# A nanobody against the toxin CcdB

Our target is the toxin CcdB from Sphingomonadales.

Target: MAQFDVFRLDADTMVVDVQSDFHEGLRSRLTVPVQEVDVAGHRAKTRLNPIVVMNGQNFVVMTEWAASVPDGLLRQPVGSLADHRDVIIGAFDMLLTGF

Starting nanobody, numbered sequentially along its chain: QVQLQESGGGLVQAGSSLRLACAATGSPVSKMTIGWYRQAPGKQRGMVAIIAAIGLIAYADSVKGRFTISRDNAKNTVYLQMNSLKPEDTATYYCHAGIFLESGDTAKFLLYWGQGTQVTVSS

This is the structural model for those sequences.
């Protein structure tokens, strides 16, 4: 698994792995839920919740809902958001610093 | 299964303080990312303060230094202490929580909203 891999945990639940590959030996990984824009249509668009594209579909990054997930649940990635790393990191900067 | 109930809103004068409470049932608040959002009439709902399950706390710029979020695991409740209230803080305040529920070899991310509590700050 690599940083910014996306995993489907359930029919309605997808997460992006945002944990640095530097800490590869940990038993869990920091993840952030991502939701298709049609499902997440009630949320305001912000720097905290950027819209990203994976496999031709738009997703909202739900940064403030970051959670640790056991690595045993992160088995078969369905895609990658590595192309969006700067916007995802920027969302965490906003969460952590509030600028 | 999770239910969130807000309380503590009211009408106060500018400069006053209020303490909002969000009591949760159905899951421990220690397993949630939970916080407060507010919506004034004609505006989009915006984040005020949040405490993540991993312990990180974030505030909107407009409330930093005036508002404090805290978690009481024994009462299964999250609080928002609001000091130095301004008329601009007038809004409906909503408790909002997200939780990962694990079941065997899967997990679900579930989101919950409370019903809201009104805060009105007069000049």

Every structure and outcome here reflects how a computer model sees the interface, and none is a laboratory measurement.

## CDR3 and its neighbouring loops

We begin with F109R, in the nanobody's CDR3. The starting design is the current lead, and the model cannot place it reliably, so Phe109 has no known partner. The mutation is predicted to weaken binding. Arginine trades an aromatic ring for a charge, but with the pose still unsettled, no contact explains the loss.

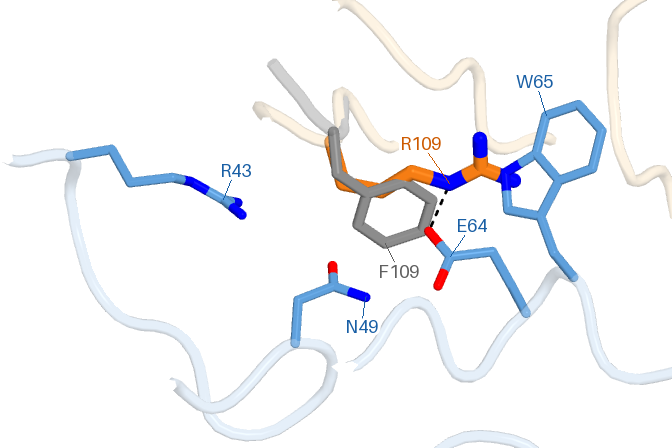
F109R near target Arg43, Glu64 and Trp65, the old binder laid onto the new pose; in close-ups, old side chains are gray, new ones orange and target residues blue. Here and below, any dashes link polar atoms that lie close in one sampled model; the discussion ignores those that don't recur across predictions.

Round two tries L111Y at another CDR3 residue without an assigned partner. It is predicted to be neutral. The larger ring brings no reliable pose, and we keep leucine.

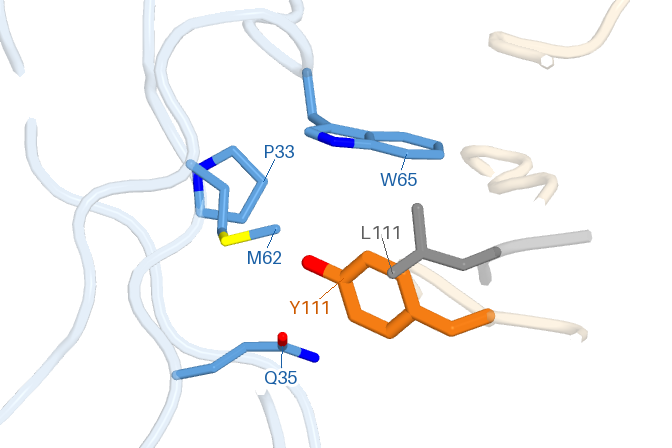
L111Y with target Pro33, Gln35, Met62 and Trp65.

Next is I50Y, in CDR2, where Ile50's contacts are likewise unknown. The variant is inferior by the score. Tyrosine may be too bulky, though the uncertain placement leaves that a guess.

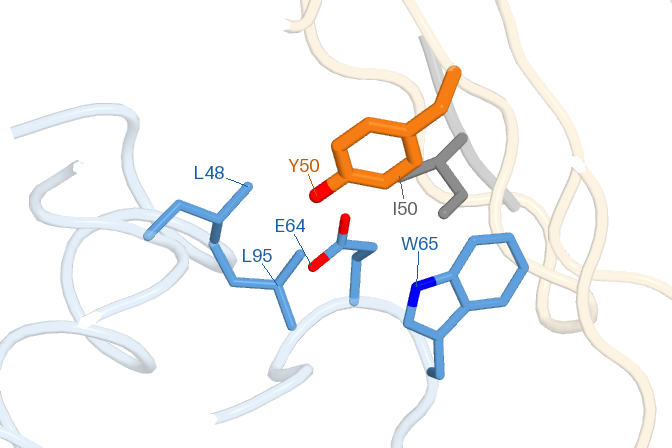
I50Y with target Leu48, Glu64, Trp65 and Leu95.

Back in CDR3, K108D reverses the charge of a lysine we cannot yet position. This is predicted to be deleterious. There is still no dependable pose, but perhaps the positive charge matters.

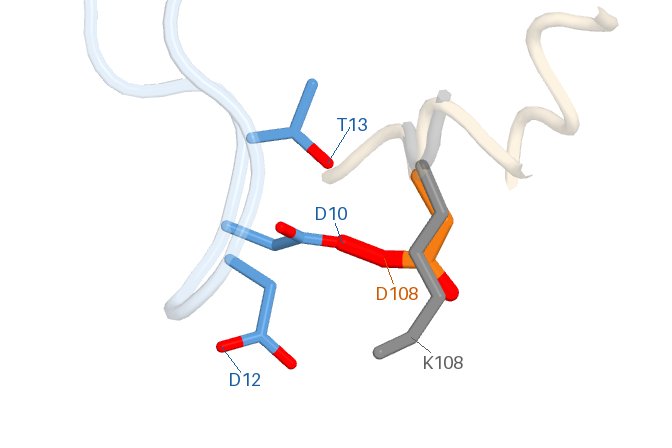
K108D with target Asp10, Asp12 and Thr13.

K108P puts proline in place of that same lysine. The model expects weaker binding and again leaves the pose unresolved. Proline both removes the charge and restricts the backbone, and either could be costly.

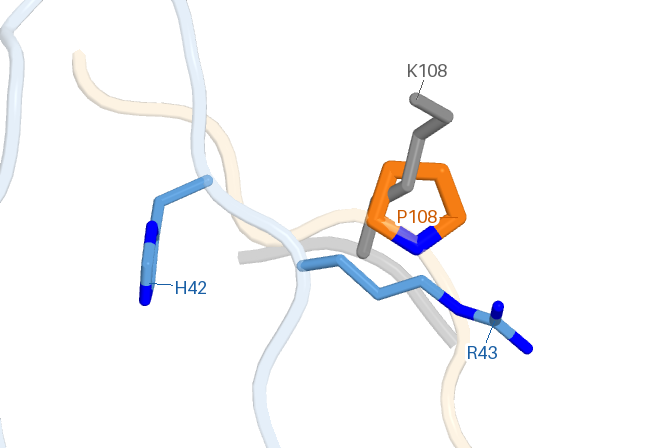
K108P near target His42 and Arg43, the old binder laid onto the new pose.

Round six combines I34M/G98Y, in CDR1 and CDR3, neither with established contacts. Together they are predicted to be damaging. Without a trustworthy pose or either single mutation, we cannot divide the blame.

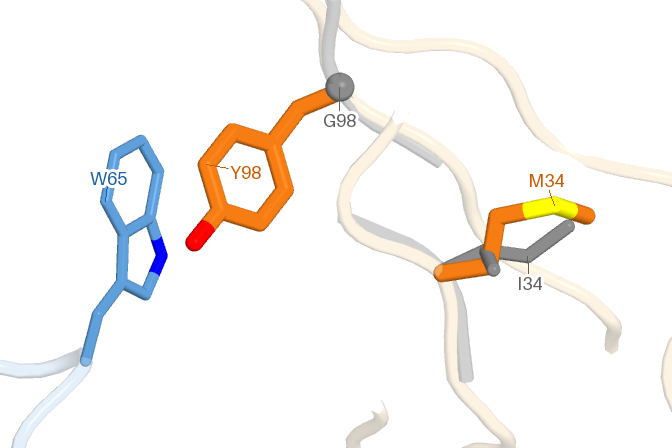
I34M/G98Y near target Trp65, the old binder laid onto the new pose.

## The middle of CDR3, and CDR2

T106N/F109E changes two CDR3 residues whose partners remain unknown. The pair is inferior by the score, and its placement stays doubtful. Both charged replacements for Phe109 have now lost ground, suggesting a preference for a hydrophobic side chain, although Asn106 confounds this round.

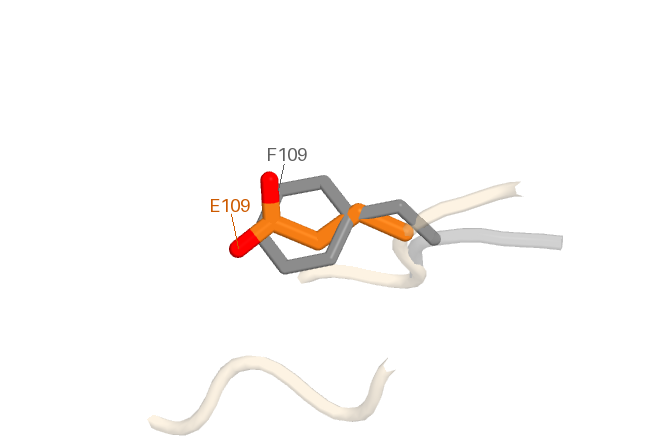
F109E, the old binder laid onto the new pose, with no target residue close enough to draw.

With E102R we flip another CDR3 charge, again with no known contact. Binding is predicted to weaken. No clear pose emerges to tell us why.

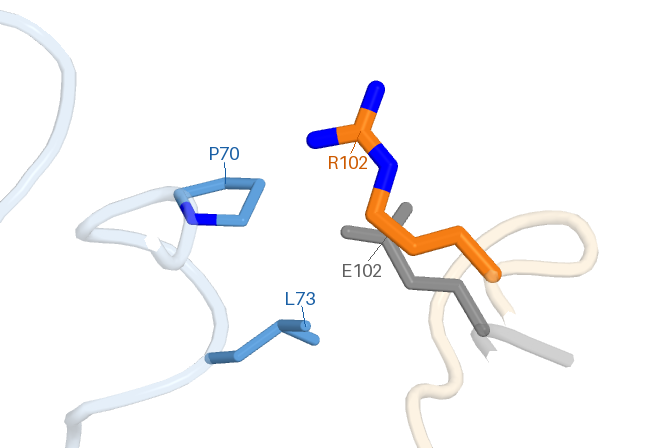
E102R with target Pro70 and Leu73.

K108M offers a long, uncharged chain in place of the still unplaced Lys108. It is predicted to be deleterious, and the pose stays ambiguous. Aspartate, proline and methionine all lack lysine's positive charge, which makes its loss the simplest shared explanation.

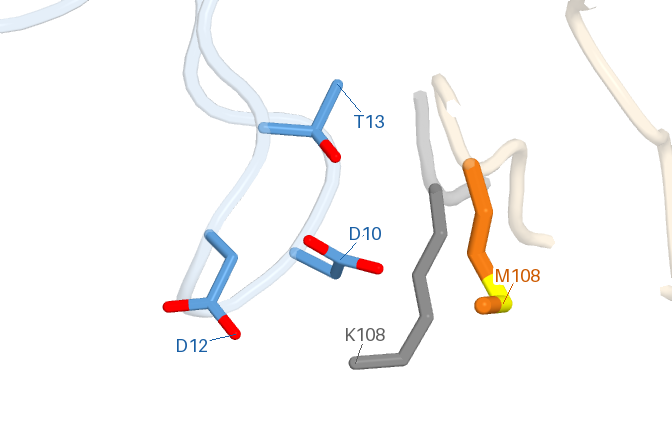
K108M with target Asp10, Asp12 and Thr13.

Round ten, A52M/A97L, enlarges alanines in CDR2 and CDR3, neither with a defined partner. The modelled interface improves, and this becomes the current lead. We now have a credible pose, in which Met52 rests against target Leu95 while Leu97 only grazes target Trp65. Added hydrophobic contact plausibly helps, but this round cannot credit either mutation alone.

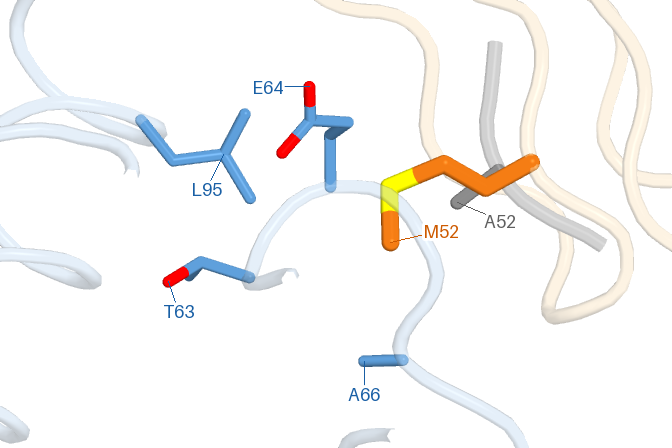
A52M with target Thr63, Glu64, Ala66 and Leu95.

## Around target Trp65 and Leu73

In CDR1, Thr33 lies against target Trp65, and T33S removes its methyl group. The mutation is predicted to strengthen binding, so we carry it forward. Ser33 keeps the tryptophan contact, and the binder's Ala107 gains a backbone-to-backbone hydrogen bond with target Leu9. The smaller side chain may let CDR3 settle more closely.

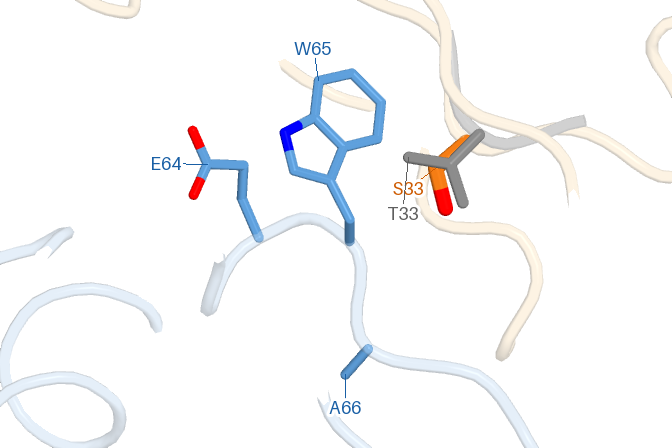
T33S with target Glu64, Trp65 and Ala66.

G104L adds a side chain to a CDR3 glycine that just brushes target Leu73. The modelled interface deteriorates sharply. Leu104 finds no lasting contact, the binder's Asp105 loses its salt bridge to target Arg75, and the Ala107 hydrogen bond disappears. Glycine probably permits a loop shape that leucine cannot comfortably adopt.

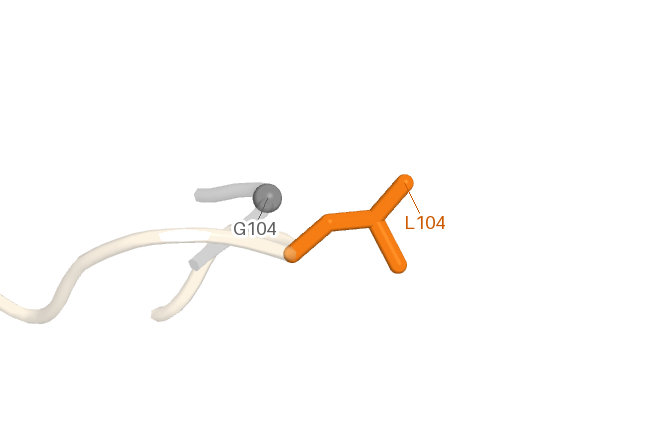
G104L, with no target residue close enough to draw.

L97A restores the original alanine where Leu97 makes only glancing contact with target Trp65. It is superior by the score and becomes the current lead. Ala97 touches the tryptophan just as lightly, so contacts do not explain the gain. Leucine is evidently dispensable, which points to Met52 as the useful half of round ten.

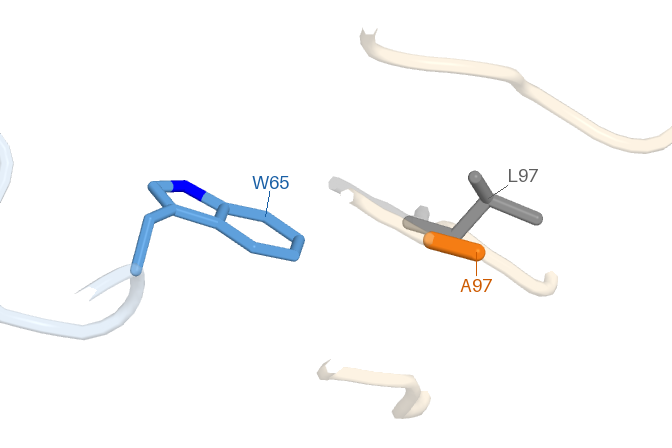
L97A with target Trp65.

## The Pro70 patch and the Leu96 helix

Round fourteen pairs L56F/E102A. In CDR2, Leu56 meets target Leu96, while Glu102 lies across target Pro70 and Leu73. The pair is predicted to be damaging. Phe56 keeps its partner, but Ala102 retains only a faint touch of Leu73, and Met52 leaves target Ala66. Alanine may be too short, though phenylalanine could share responsibility.

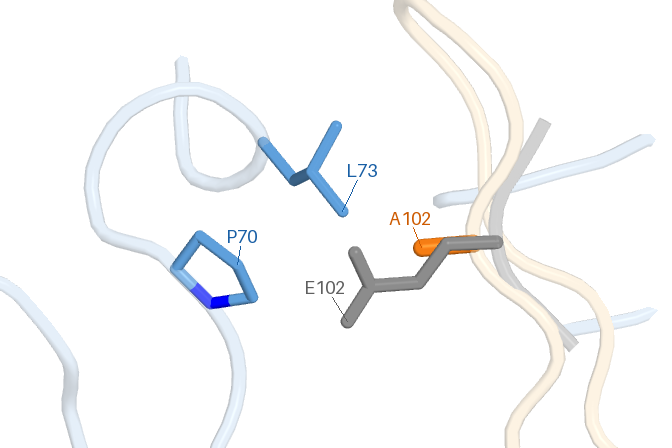
E102A with target Pro70 and Leu73.

E102P changes only that glutamate, with its contacts to target Pro70 and Leu73. The model predicts weaker binding. Pro102 holds no steady contact, and in the binder's framework Met47 loses target Glu64 and Phe99, while Ala60 also loses Phe99. Proline may reshape CDR3 and shift the whole nanobody. Since long, positive arginine also scored lower earlier, length alone seems insufficient here.

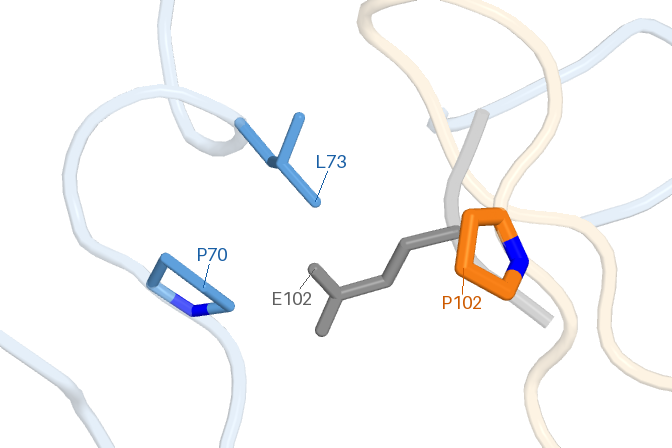
E102P with target Pro70 and Leu73.

## The aromatic contacts and target Ala66

Now consider L56F/F109Y. Leu56 contacts target Leu96; Phe109 sits against target Pro33 and Trp65 and hydrogen-bonds through its backbone to target Thr13. The combination is predicted to weaken binding greatly. Both positions keep their contacts, Tyr109 adds a hydrogen bond to the Trp65 backbone, and the binder's Gln44 reaches target Ala44. However, the binder's Phe100 loses target Val15 and Pro33, and Met52 again loses Ala66. That repeated loss casts suspicion on Phe56, but neither mutation is tested alone. An extra hydrogen bond need not repay disturbed packing.

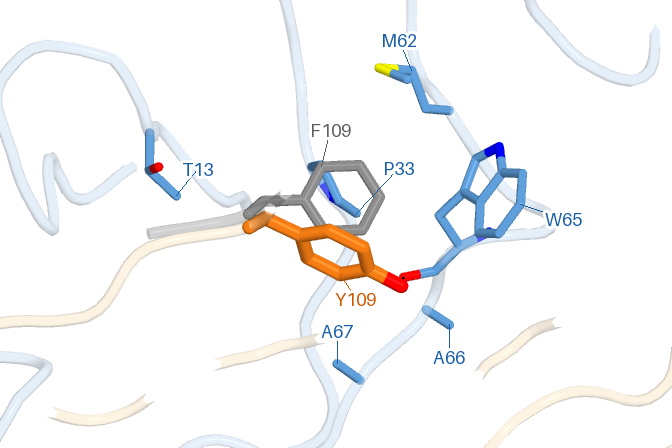
F109Y with target Thr13, Pro33, Trp65 and Ala66.

In S33E/F100Y, we alter Ser33, beside target Trp65, and Phe100, which nestles among target Leu9, Val15, Pro33 and Ala67. The result is far inferior by the score. The model can no longer place the nanobody with confidence. A hydroxyl may be unwelcome in that hydrophobic pocket, or glutamate too large and charged beside the tryptophan; we cannot separate the two.

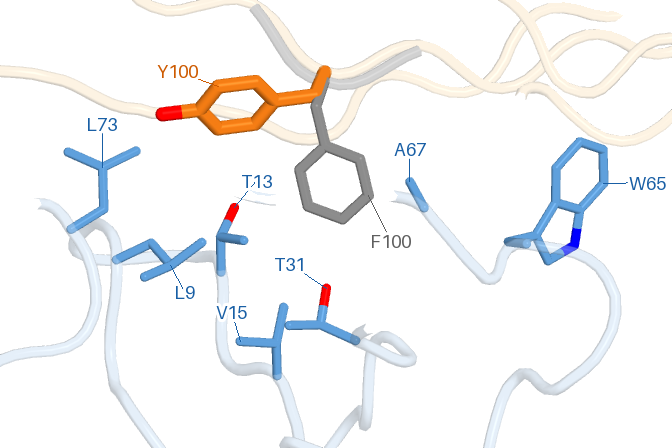
F100Y near target Leu9, Val15 and Ala67, the variant laid onto the earlier design's pose.

Round eighteen is S33T/M52S. Ser33 touches target Trp65, and Met52 spans target Glu64, Ala66 and Leu95. The modelled interface deteriorates substantially. Thr33 keeps Trp65, and the binder's Thr106 gains a hydrogen bond to the target Leu9 backbone, but Ser52 has no stable partner. The binder's Met47 loses target Glu64 and Phe99, and its Ile54 loses target Leu30. Serine is probably too short to replace methionine, although returning to Thr33 also undoes an earlier gain.

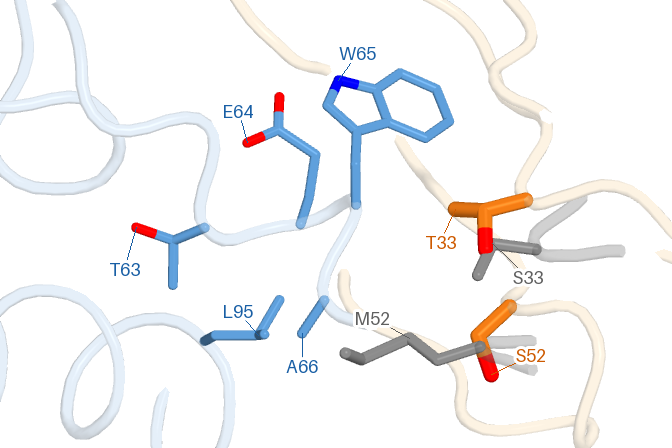
S33T/M52S with target Glu64, Trp65, Ala66 and Leu95.

## What this target wants

The best design comes from round thirteen and differs from the start by T33S/A52M. It is far superior to the start by the score, though its modelled interface is only moderately confident.

Final nanobody: QVQLQESGGGLVQAGSSLRLACAATGSPVSKMSIGWYRQAPGKQRGMVAIIMAIGLIAYADSVKGRFTISRDNAKNTVYLQMNSLKPEDTATYYCHAGIFLESGDTAKFLLYWGQGTQVTVSS

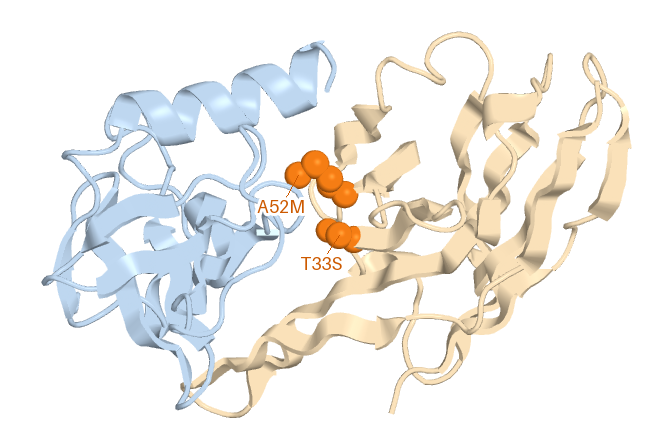
The final complex, target pale blue and binder pale orange, with side chains that differ from the start as orange spheres.

The predictions favor a largely hydrophobic grip around target Trp65, which meets the binder's Ser33, Tyr37, Ile50, His96, Phe109 and Leu111. They favor small serine at binder position 33, long, nonpolar methionine at 52 to reach target Ala66 and Leu95, and phenylalanine at 100 and 109, flanking target Pro33. The framework contributes too, with Met47, Ala60 and Asp61 against target Phe99.

CDR3 supplies the salt bridges: Asp105 with target Arg75, and Lys108 with target Asp10 and Asp12, which fits the lower scores of every lysine replacement. Its backbone also hydrogen-bonds to target Leu9 and Thr13. The predictions favor keeping Glu102 against target Pro70 and Leu73, and flexible glycine at 104.

What they discourage is extra bulk at binder positions 50, 97 and 104, proline at 102 or 108, and charge at 109. Larger or more polar side chains at 56 and 100 also look risky, although those mutations appear only in pairs.